Biochemist: The target is large ribosomal subunit protein uL18: MRRSSENKNSRRQIRHARVRARVSGTKEKPRLSVFRSLRNITVQLIDDTASKTLCQSGGKEVGKEKVENYSGKCAVAYLAGKKLAEKAKALGVTKAVFDRGGYQYHGRVAALAAGARDGGLEF

The starting antibody Fv, numbered sequentially along each chain, is: VH: EVQLVESGGGLVQPGRSLTLSCGASGFTFSLTSMHWVRQAPGKGLEWVSGILPIIGETGYADSVKGRFIISRDNAKNSLYLHMRSLTAEDTALYYCAKLPPPYEDDSDAFDYWGQGTLVTVSS VL: QSVLTQPPSVSAAPGQKVAISCSGSTSNIGGNGVSWYQQFPGTAPKLLLYDNNKRPSGIPDRFSGSKSGTSATLGITGLQTGDEAVYFCSTLKDGGIVYLFGGGTKLTVL

Modelled complex:
Amino acid sequence: MRRSSENKNSRRQIRHARVRARVSGTKEKPRLSVFRSLRNITVQLIDDTASKTLCQSGGKEVGKEKVENYSGKCAVAYLAGKKLAEKAKALGVTKAVFDRGGYQYHGRVAALAAGARDGGLEF
Amino acid sequence: EVQLVESGGGLVQPGRSLTLSCGASGFTFSLTSMHWVRQAPGKGLEWVSGILPIIGETGYADSVKGRFIISRDNAKNSLYLHMRSLTAEDTALYYCAKLPPPYEDDSDAFDYWGQGTLVTVSS
Amino acid sequence: QSVLTQPPSVSAAPGQKVAISCSGSTSNIGGNGVSWYQQFPGTAPKLLLYDNNKRPSGIPDRFSGSKSGTSATLGITGLQTGDEAVYFCSTLKDGGIVYLFGGGTKLTVL
């Protein structure tokens, strides 16, 4: 039997493939794609019609600012989402289709989505 | 103080429809995953449906899939369960329950529950 | 029949301790945190433990939890007559949006 972490990654990949089949991004309404590991979170805006990443953000490029109500990894995720929205605004992108990547939608993924929304992305 | 108040239960005939409501206060509803859990008389708890905040993704138990529709109205801090094609097996006390907001990592438990609203499906 | 299996009942005398088991699979308990709920007659469930062993504010430390592989256990020490209730375990199915509950265990304090 594989270790629990390996089974979680395999099942996440299967779930992501099913989600991805229903979610596709364009230049005007790109796909907001999330990748989460134990220590980090990254997010991209992807134009699937051009197979191109328009911009990206992650926990490694955001500061350790205090965020009201958010703490730890969730504060980092919130800031990464908000940073992504700022980069999107600079590209003239205001809309996205959210792709949670097969992850559970709570904790860091939900915090990232809240930050992106607060930064001005519509989805 | 967190409050969840269910309403809309009652006696209905098989094959009919019913809509339950849950009014919420004391927390940031728009950031909160909301769920319905039911309990048939003298029986255990059964998760029925859930709706994620922000992205609005929904999930359903196999027993209700295709018949029930969960929805939310963030402006009214309200959760709804639209139930169609009711059968005797749907007779239960229906609870509104919430997850914590995504301020901290790794919380996926129902931290607050309402008092429930009784649905009786009988000829 | 519940996907998460709990004994239907357990009993012990006041002051003693009890363990309530919850058995699942690799896709639920094996990959997700387990929560426990206490339900008194005529009332809504109350969150007792989350993430296997964490206690919300106001829950005394005589309530404890653990997880090993695909099984979880709720431990209660220093039993009181006021602990008489039904206890449910719960976890996510496959890490998605769907939750599972155990069938519940009725605790009797004799």

Structural biologist: None of these binders has been made or tested; all structures and outcomes are predictions.

Biochemist: Consider the first round's edit, H:I55L, in the binder's CDR-H2. The isoleucine rests against target F98, Y105 and F123. Does the edit raise, lower, or preserve binding?

Structural biologist: It lowers predicted binding sharply, and no reliable pose emerges. Leucine is similarly hydrophobic but branches differently, so this aromatic patch probably selects for shape. The starting design remains the template, our running best.

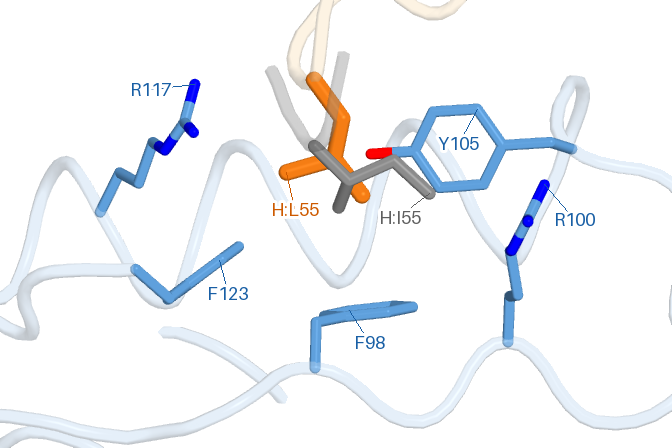
H:I55L beside target F98, Y105 and F123, with the old side chain gray, the new one orange and target residues blue. Throughout, dashed lines are the polar contacts of just the one model drawn; the text goes by what most predictions agree on, which may be fewer bonds.

Biochemist: In CDR-H3, H:P102 sits against target G107, A110 and A111, while H:D105 forms a salt bridge with R108. Can you tell me whether H:P102V with H:D105P damages the interface?

Structural biologist: Yes, predicted binding suffers badly, so the template stays. There is no dependable pose to inspect. Losing the proline's rigidity or the salt bridge could matter, but the effects are inseparable here.

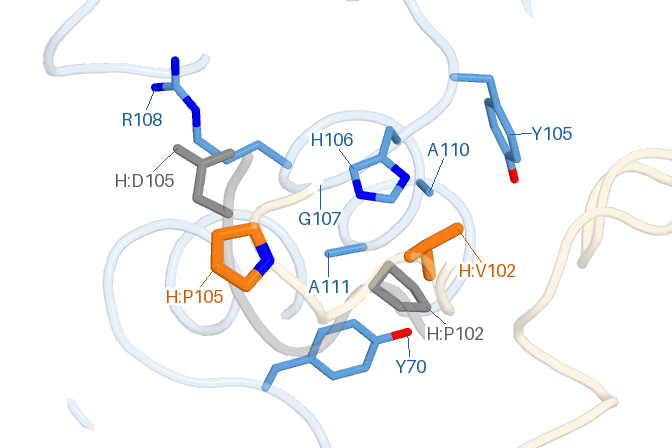
H:P102V and H:D105P near target G107, R108, A110 and A111.

Biochemist: H:P53 lies against target Y105 and hydrogen-bonds to it through the backbone; H:S107 grazes H106. Is H:P53A with H:S107K harmful or helpful?

Structural biologist: Very helpful, by prediction, and both enter the template. H:A53 keeps the bond without the packing, and H:K107 still only grazes H106. Elsewhere, L:D94 gains a salt bridge to R18 and H:I54 loses its backbone bond to R117. Alanine may let the loop settle better, though neither edit can take sole credit.

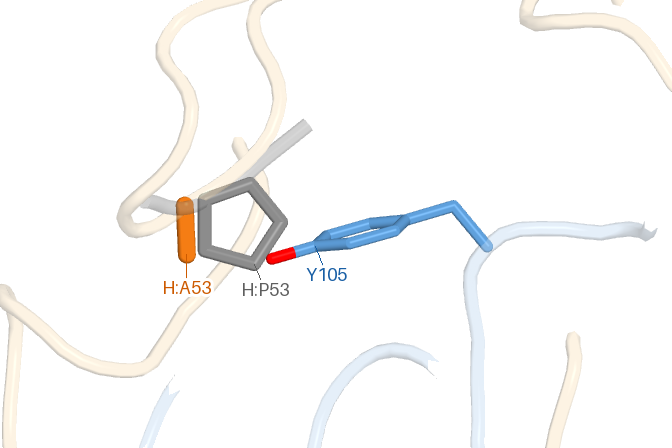
H:P53A beside target Y105.

Biochemist: In CDR-L3, L:L92 leans on target Q104. Would swapping the template for the L:L92D variant improve our hit?

Structural biologist: Yes, a predicted improvement, and it becomes the template. Aspartate hydrogen-bonds to Q104, although L:D94 loses a backbone bond to R15. A polar partner plausibly suits the glutamine's amide better than a hydrocarbon does.

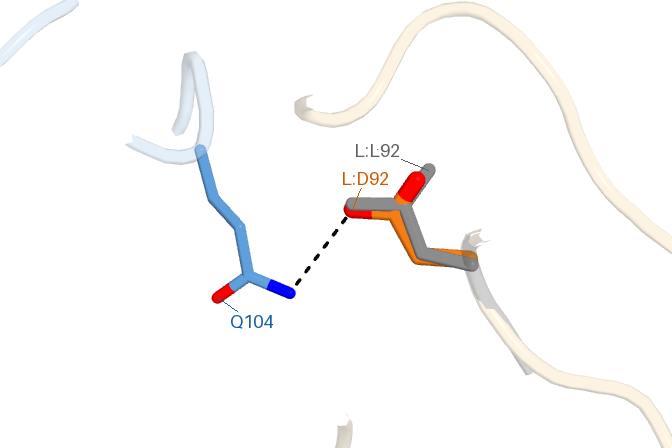
L:L92D beside target Q104.

Biochemist: H:A53 has just its backbone bond to target Y105. Does H:A53V improve binding, or is it a liability?

Structural biologist: It's a serious predicted liability, so alanine stays. Valine keeps the bond and restores packing against Y105, so added contact need not help. Its branched side chain may crowd or strain the loop.

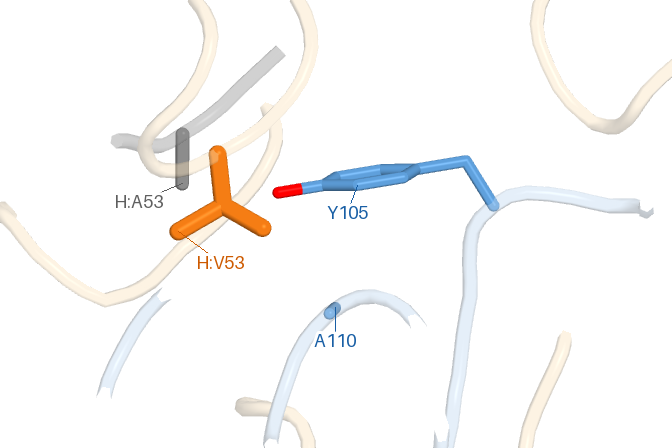
H:A53V near target Y105 and A110.

Biochemist: H:Y103 nestles against target N69 and Y70, and bonds backbone to backbone with S71. Does the H:Y103I variant hold on more tightly?

Structural biologist: Seemingly not; its modelled grip loosens greatly, and the template stands. The S71 bond survives, but the packing disappears, as do the H:D105 salt bridge to R108 and a backbone bond from L:G95 to R100. The tyrosine ring probably helps seat the surrounding interface.

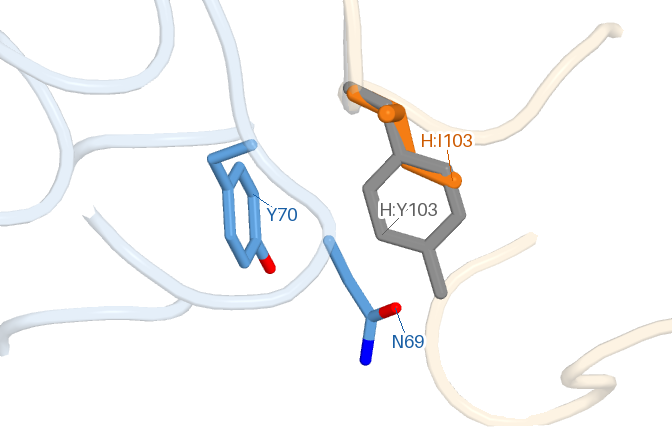
H:Y103I beside target N69 and Y70.

Biochemist: Consider H:I54M, H:E104V and L:N32V together. H:I54 fits against target A113, A114, R117 and F123; H:E104 brushes S71, C74 and G107; L:N32 hydrogen-bonds to Q104. Does binding rise, fall, or hold?

Structural biologist: It falls steeply in the prediction, so none is kept. Methionine trades F123 for A110, H:V104 has no lasting contact, and L:V32 only skims Q104. Losing the aromatic contact or the hydrogen bond could each contribute.

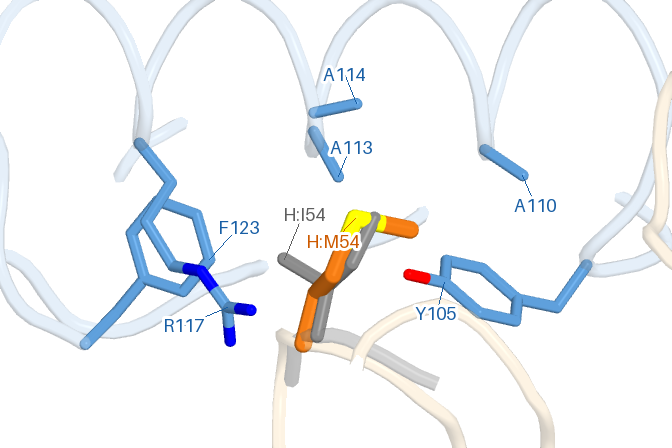
H:I54M among target A110, A113, A114, R117 and F123.

Biochemist: In CDR-L1, L:G31 lightly touches target K8 and R11. Can you tell me whether L:G31S damages the interface?

Structural biologist: No, predicted binding holds about level, and the template keeps glycine. Serine adds a hydrogen bond to R11, which perhaps only repays the cost of displacing water.

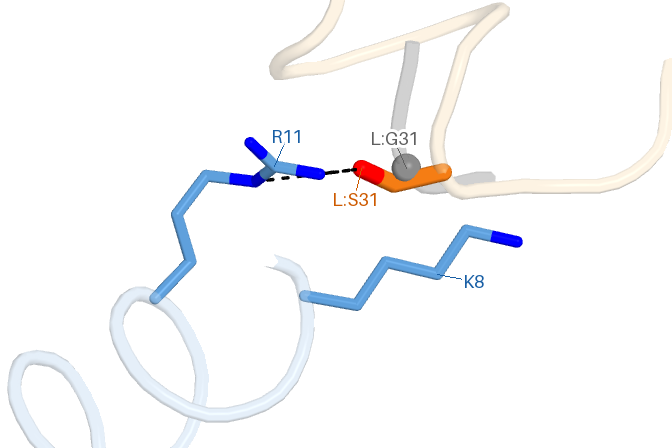
L:G31S near target K8 and R11.

Biochemist: This round pairs H:A53V with H:I54L, changing the alanine bonded to target Y105 and the isoleucine against A113, A114, R117 and F123. Harmful or helpful?

Structural biologist: Very harmful, as computed, and the template is unchanged. Valine again presses on Y105. Leucine loses F123 but gains a backbone bond to R117, while H:E57 gains a salt bridge to R22. Valine alone is already costly, so leucine's own effect is unclear.

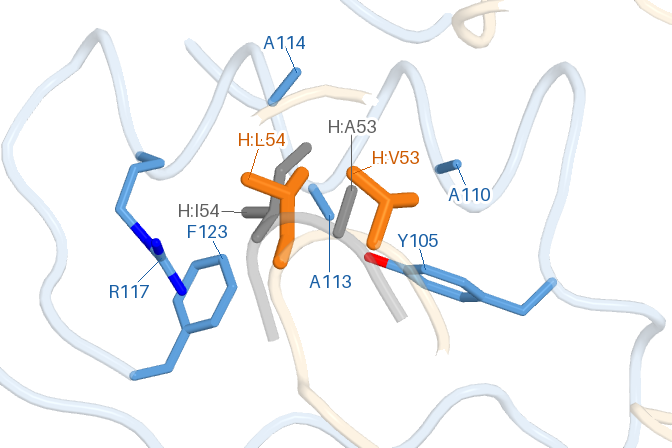
H:A53V and H:I54L near target Y105, A113, A114, R117 and F123.

Biochemist: H:Y103 meets target N69, Y70 and S71. L:G95 makes backbone bonds to R100 and Y105, and L:G96 brushes Q104 and Y105. Would swapping in H:Y103F, L:G95F and L:G96W improve our hit?

Structural biologist: No, a major predicted setback, with no trustworthy pose, so the template stays. Bulky rings replacing adjacent glycines may distort CDR-L3, but I can't separate that from losing the tyrosine's hydroxyl.

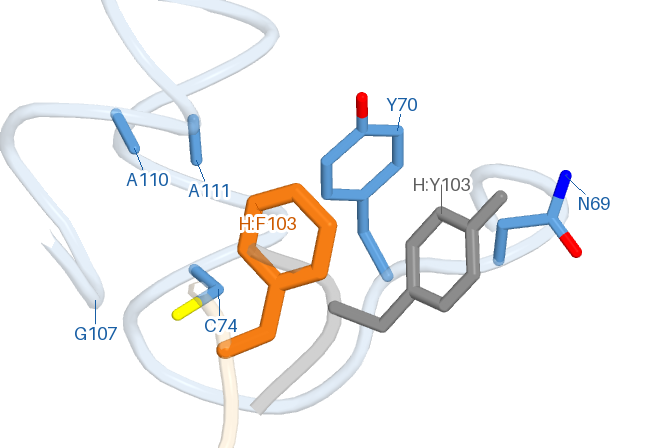
H:Y103F near target N69, Y70 and C74.

Biochemist: H:S33 skims target Y105, H:P102 covers G107, A110 and A111, and H:D105 holds R108 by a salt bridge and a bond to its backbone. Does combining H:S33D, H:P102F and H:D105S improve binding, or is it a liability?

Structural biologist: It's a severe predicted liability, and is dropped. No convincing pose appears. Both rounds replacing H:P102 and H:D105 fare badly, suggesting at least one matters, though H:S33D may also hurt.

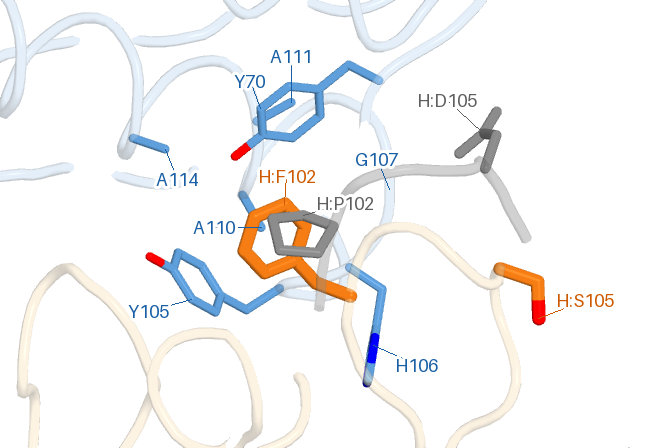
H:P102F and H:D105S near target Y70, G107, A110 and A111.

Biochemist: H:T32, in CDR-H1, has no consistent target contact. Does the H:T32I variant hold on more tightly?

Structural biologist: Seemingly not; its modelled grip stays similar, and threonine remains. Isoleucine doesn't engage the target either, which probably explains the indifference, although H:P102 loses its contact with G107.

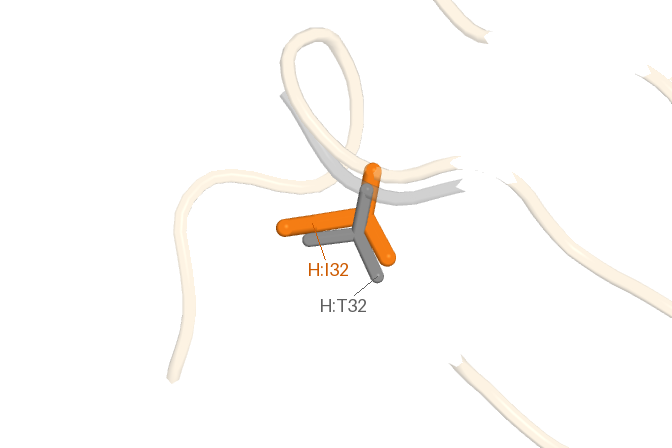
H:T32I, with no target residue near enough to draw.

Biochemist: Consider H:E104S, H:D108P and L:K93A. H:E104 brushes target S71, C74 and G107, H:D108 rests on H106, and L:K93 makes no sustained contact. Do they raise, lower, or preserve binding?

Structural biologist: They raise predicted binding, and all join the template. Their own contacts hardly change. Elsewhere, H:Y103 gains another bond to S71, and H:K107 bonds to Q104 while L:D92 stops doing so. Proline might steady CDR-H3, or shedding its carboxylates might ease burial, but no edit is isolated.

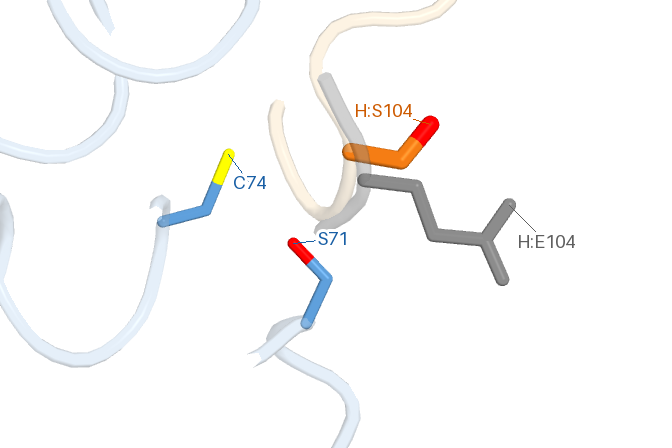
H:E104S beside target S71 and C74.

Biochemist: H:L52 lies against target Y105, L:N32 hydrogen-bonds to Q104, and L:G95 pairs backbones with Y105. Can you tell me whether H:L52I, L:N32L and L:G95L together damage the interface?

Structural biologist: Yes, predicted binding suffers, so the template stays. H:I52 still meets Y105, and L:L32 trades its Q104 bond for packing. L:L95 keeps its Y105 bond, adds a backbone bond to R100, and spreads across R15, R100, G102, Y103 and Q104; L:D92 regains its Q104 bond. Those gains don't explain the decline. Losing the asparagine's bond or glycine's flexibility might.

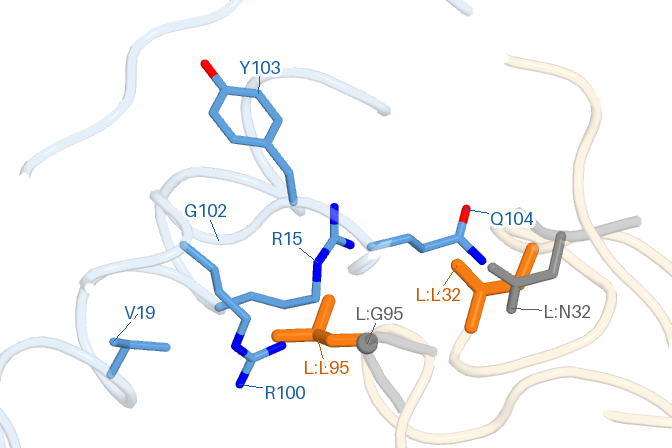
L:G95L and L:N32L near target R15, R100, Y103 and Q104.

Biochemist: Which design is best overall?

Structural biologist: The template carrying H:P53A, H:E104S, H:S107K, H:D108P, L:L92D and L:K93A. It has a confidently modelled interface and is predicted to bind far better than the start: VH: EVQLVESGGGLVQPGRSLTLSCGASGFTFSLTSMHWVRQAPGKGLEWVSGILAIIGETGYADSVKGRFIISRDNAKNSLYLHMRSLTAEDTALYYCAKLPPPYSDDKPAFDYWGQGTLVTVSS VL: QSVLTQPPSVSAAPGQKVAISCSGSTSNIGGNGVSWYQQFPGTAPKLLLYDNNKRPSGIPDRFSGSKSGTSATLGITGLQTGDEAVYFCSTDADGGIVYLFGGGTKLTVL

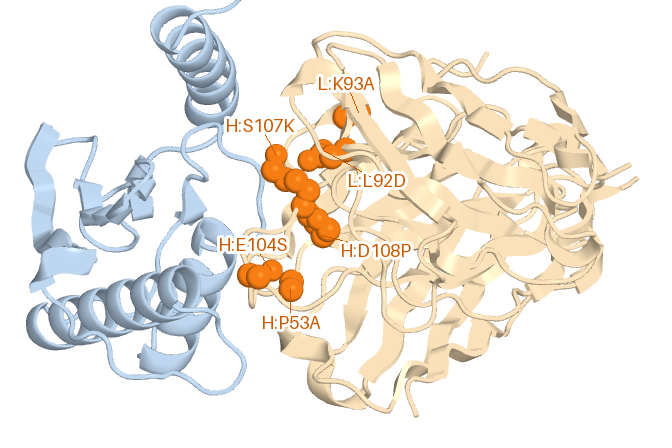
The final complex, with the target pale blue, the binder pale orange and side chains differing from the start as orange spheres.

Biochemist: What does this target want from a binder?

Structural biologist: The predictions favor a closely fitted hydrophobic CDR-H2: H:L52 against target Y105, a small H:A53, H:I54 reaching from the helix around A113 to F123, and H:I55 among F98, Y105 and F123. In CDR-H3, they favor aromatic H:Y103 against N69 and Y70, with prolines H:P102 near A110 and H:P108 on H106, though the prolines' support comes only from combined edits.

Around these, the favored design offers polar partners: acidic H:E57 for R22 and R100, acidic H:D105 for R108, H:S30 for R117, and L:N32 and H:K107 for Q104. L:G95 bonds to the Y105 backbone, and aspartate is preferred over leucine at L:92.

The predictions argue against valine at H:53, leucine at H:55, isoleucine at H:103 and, less certainly, bulk at L:95 and L:96. Shape and polar matching appear to matter more than extra contact.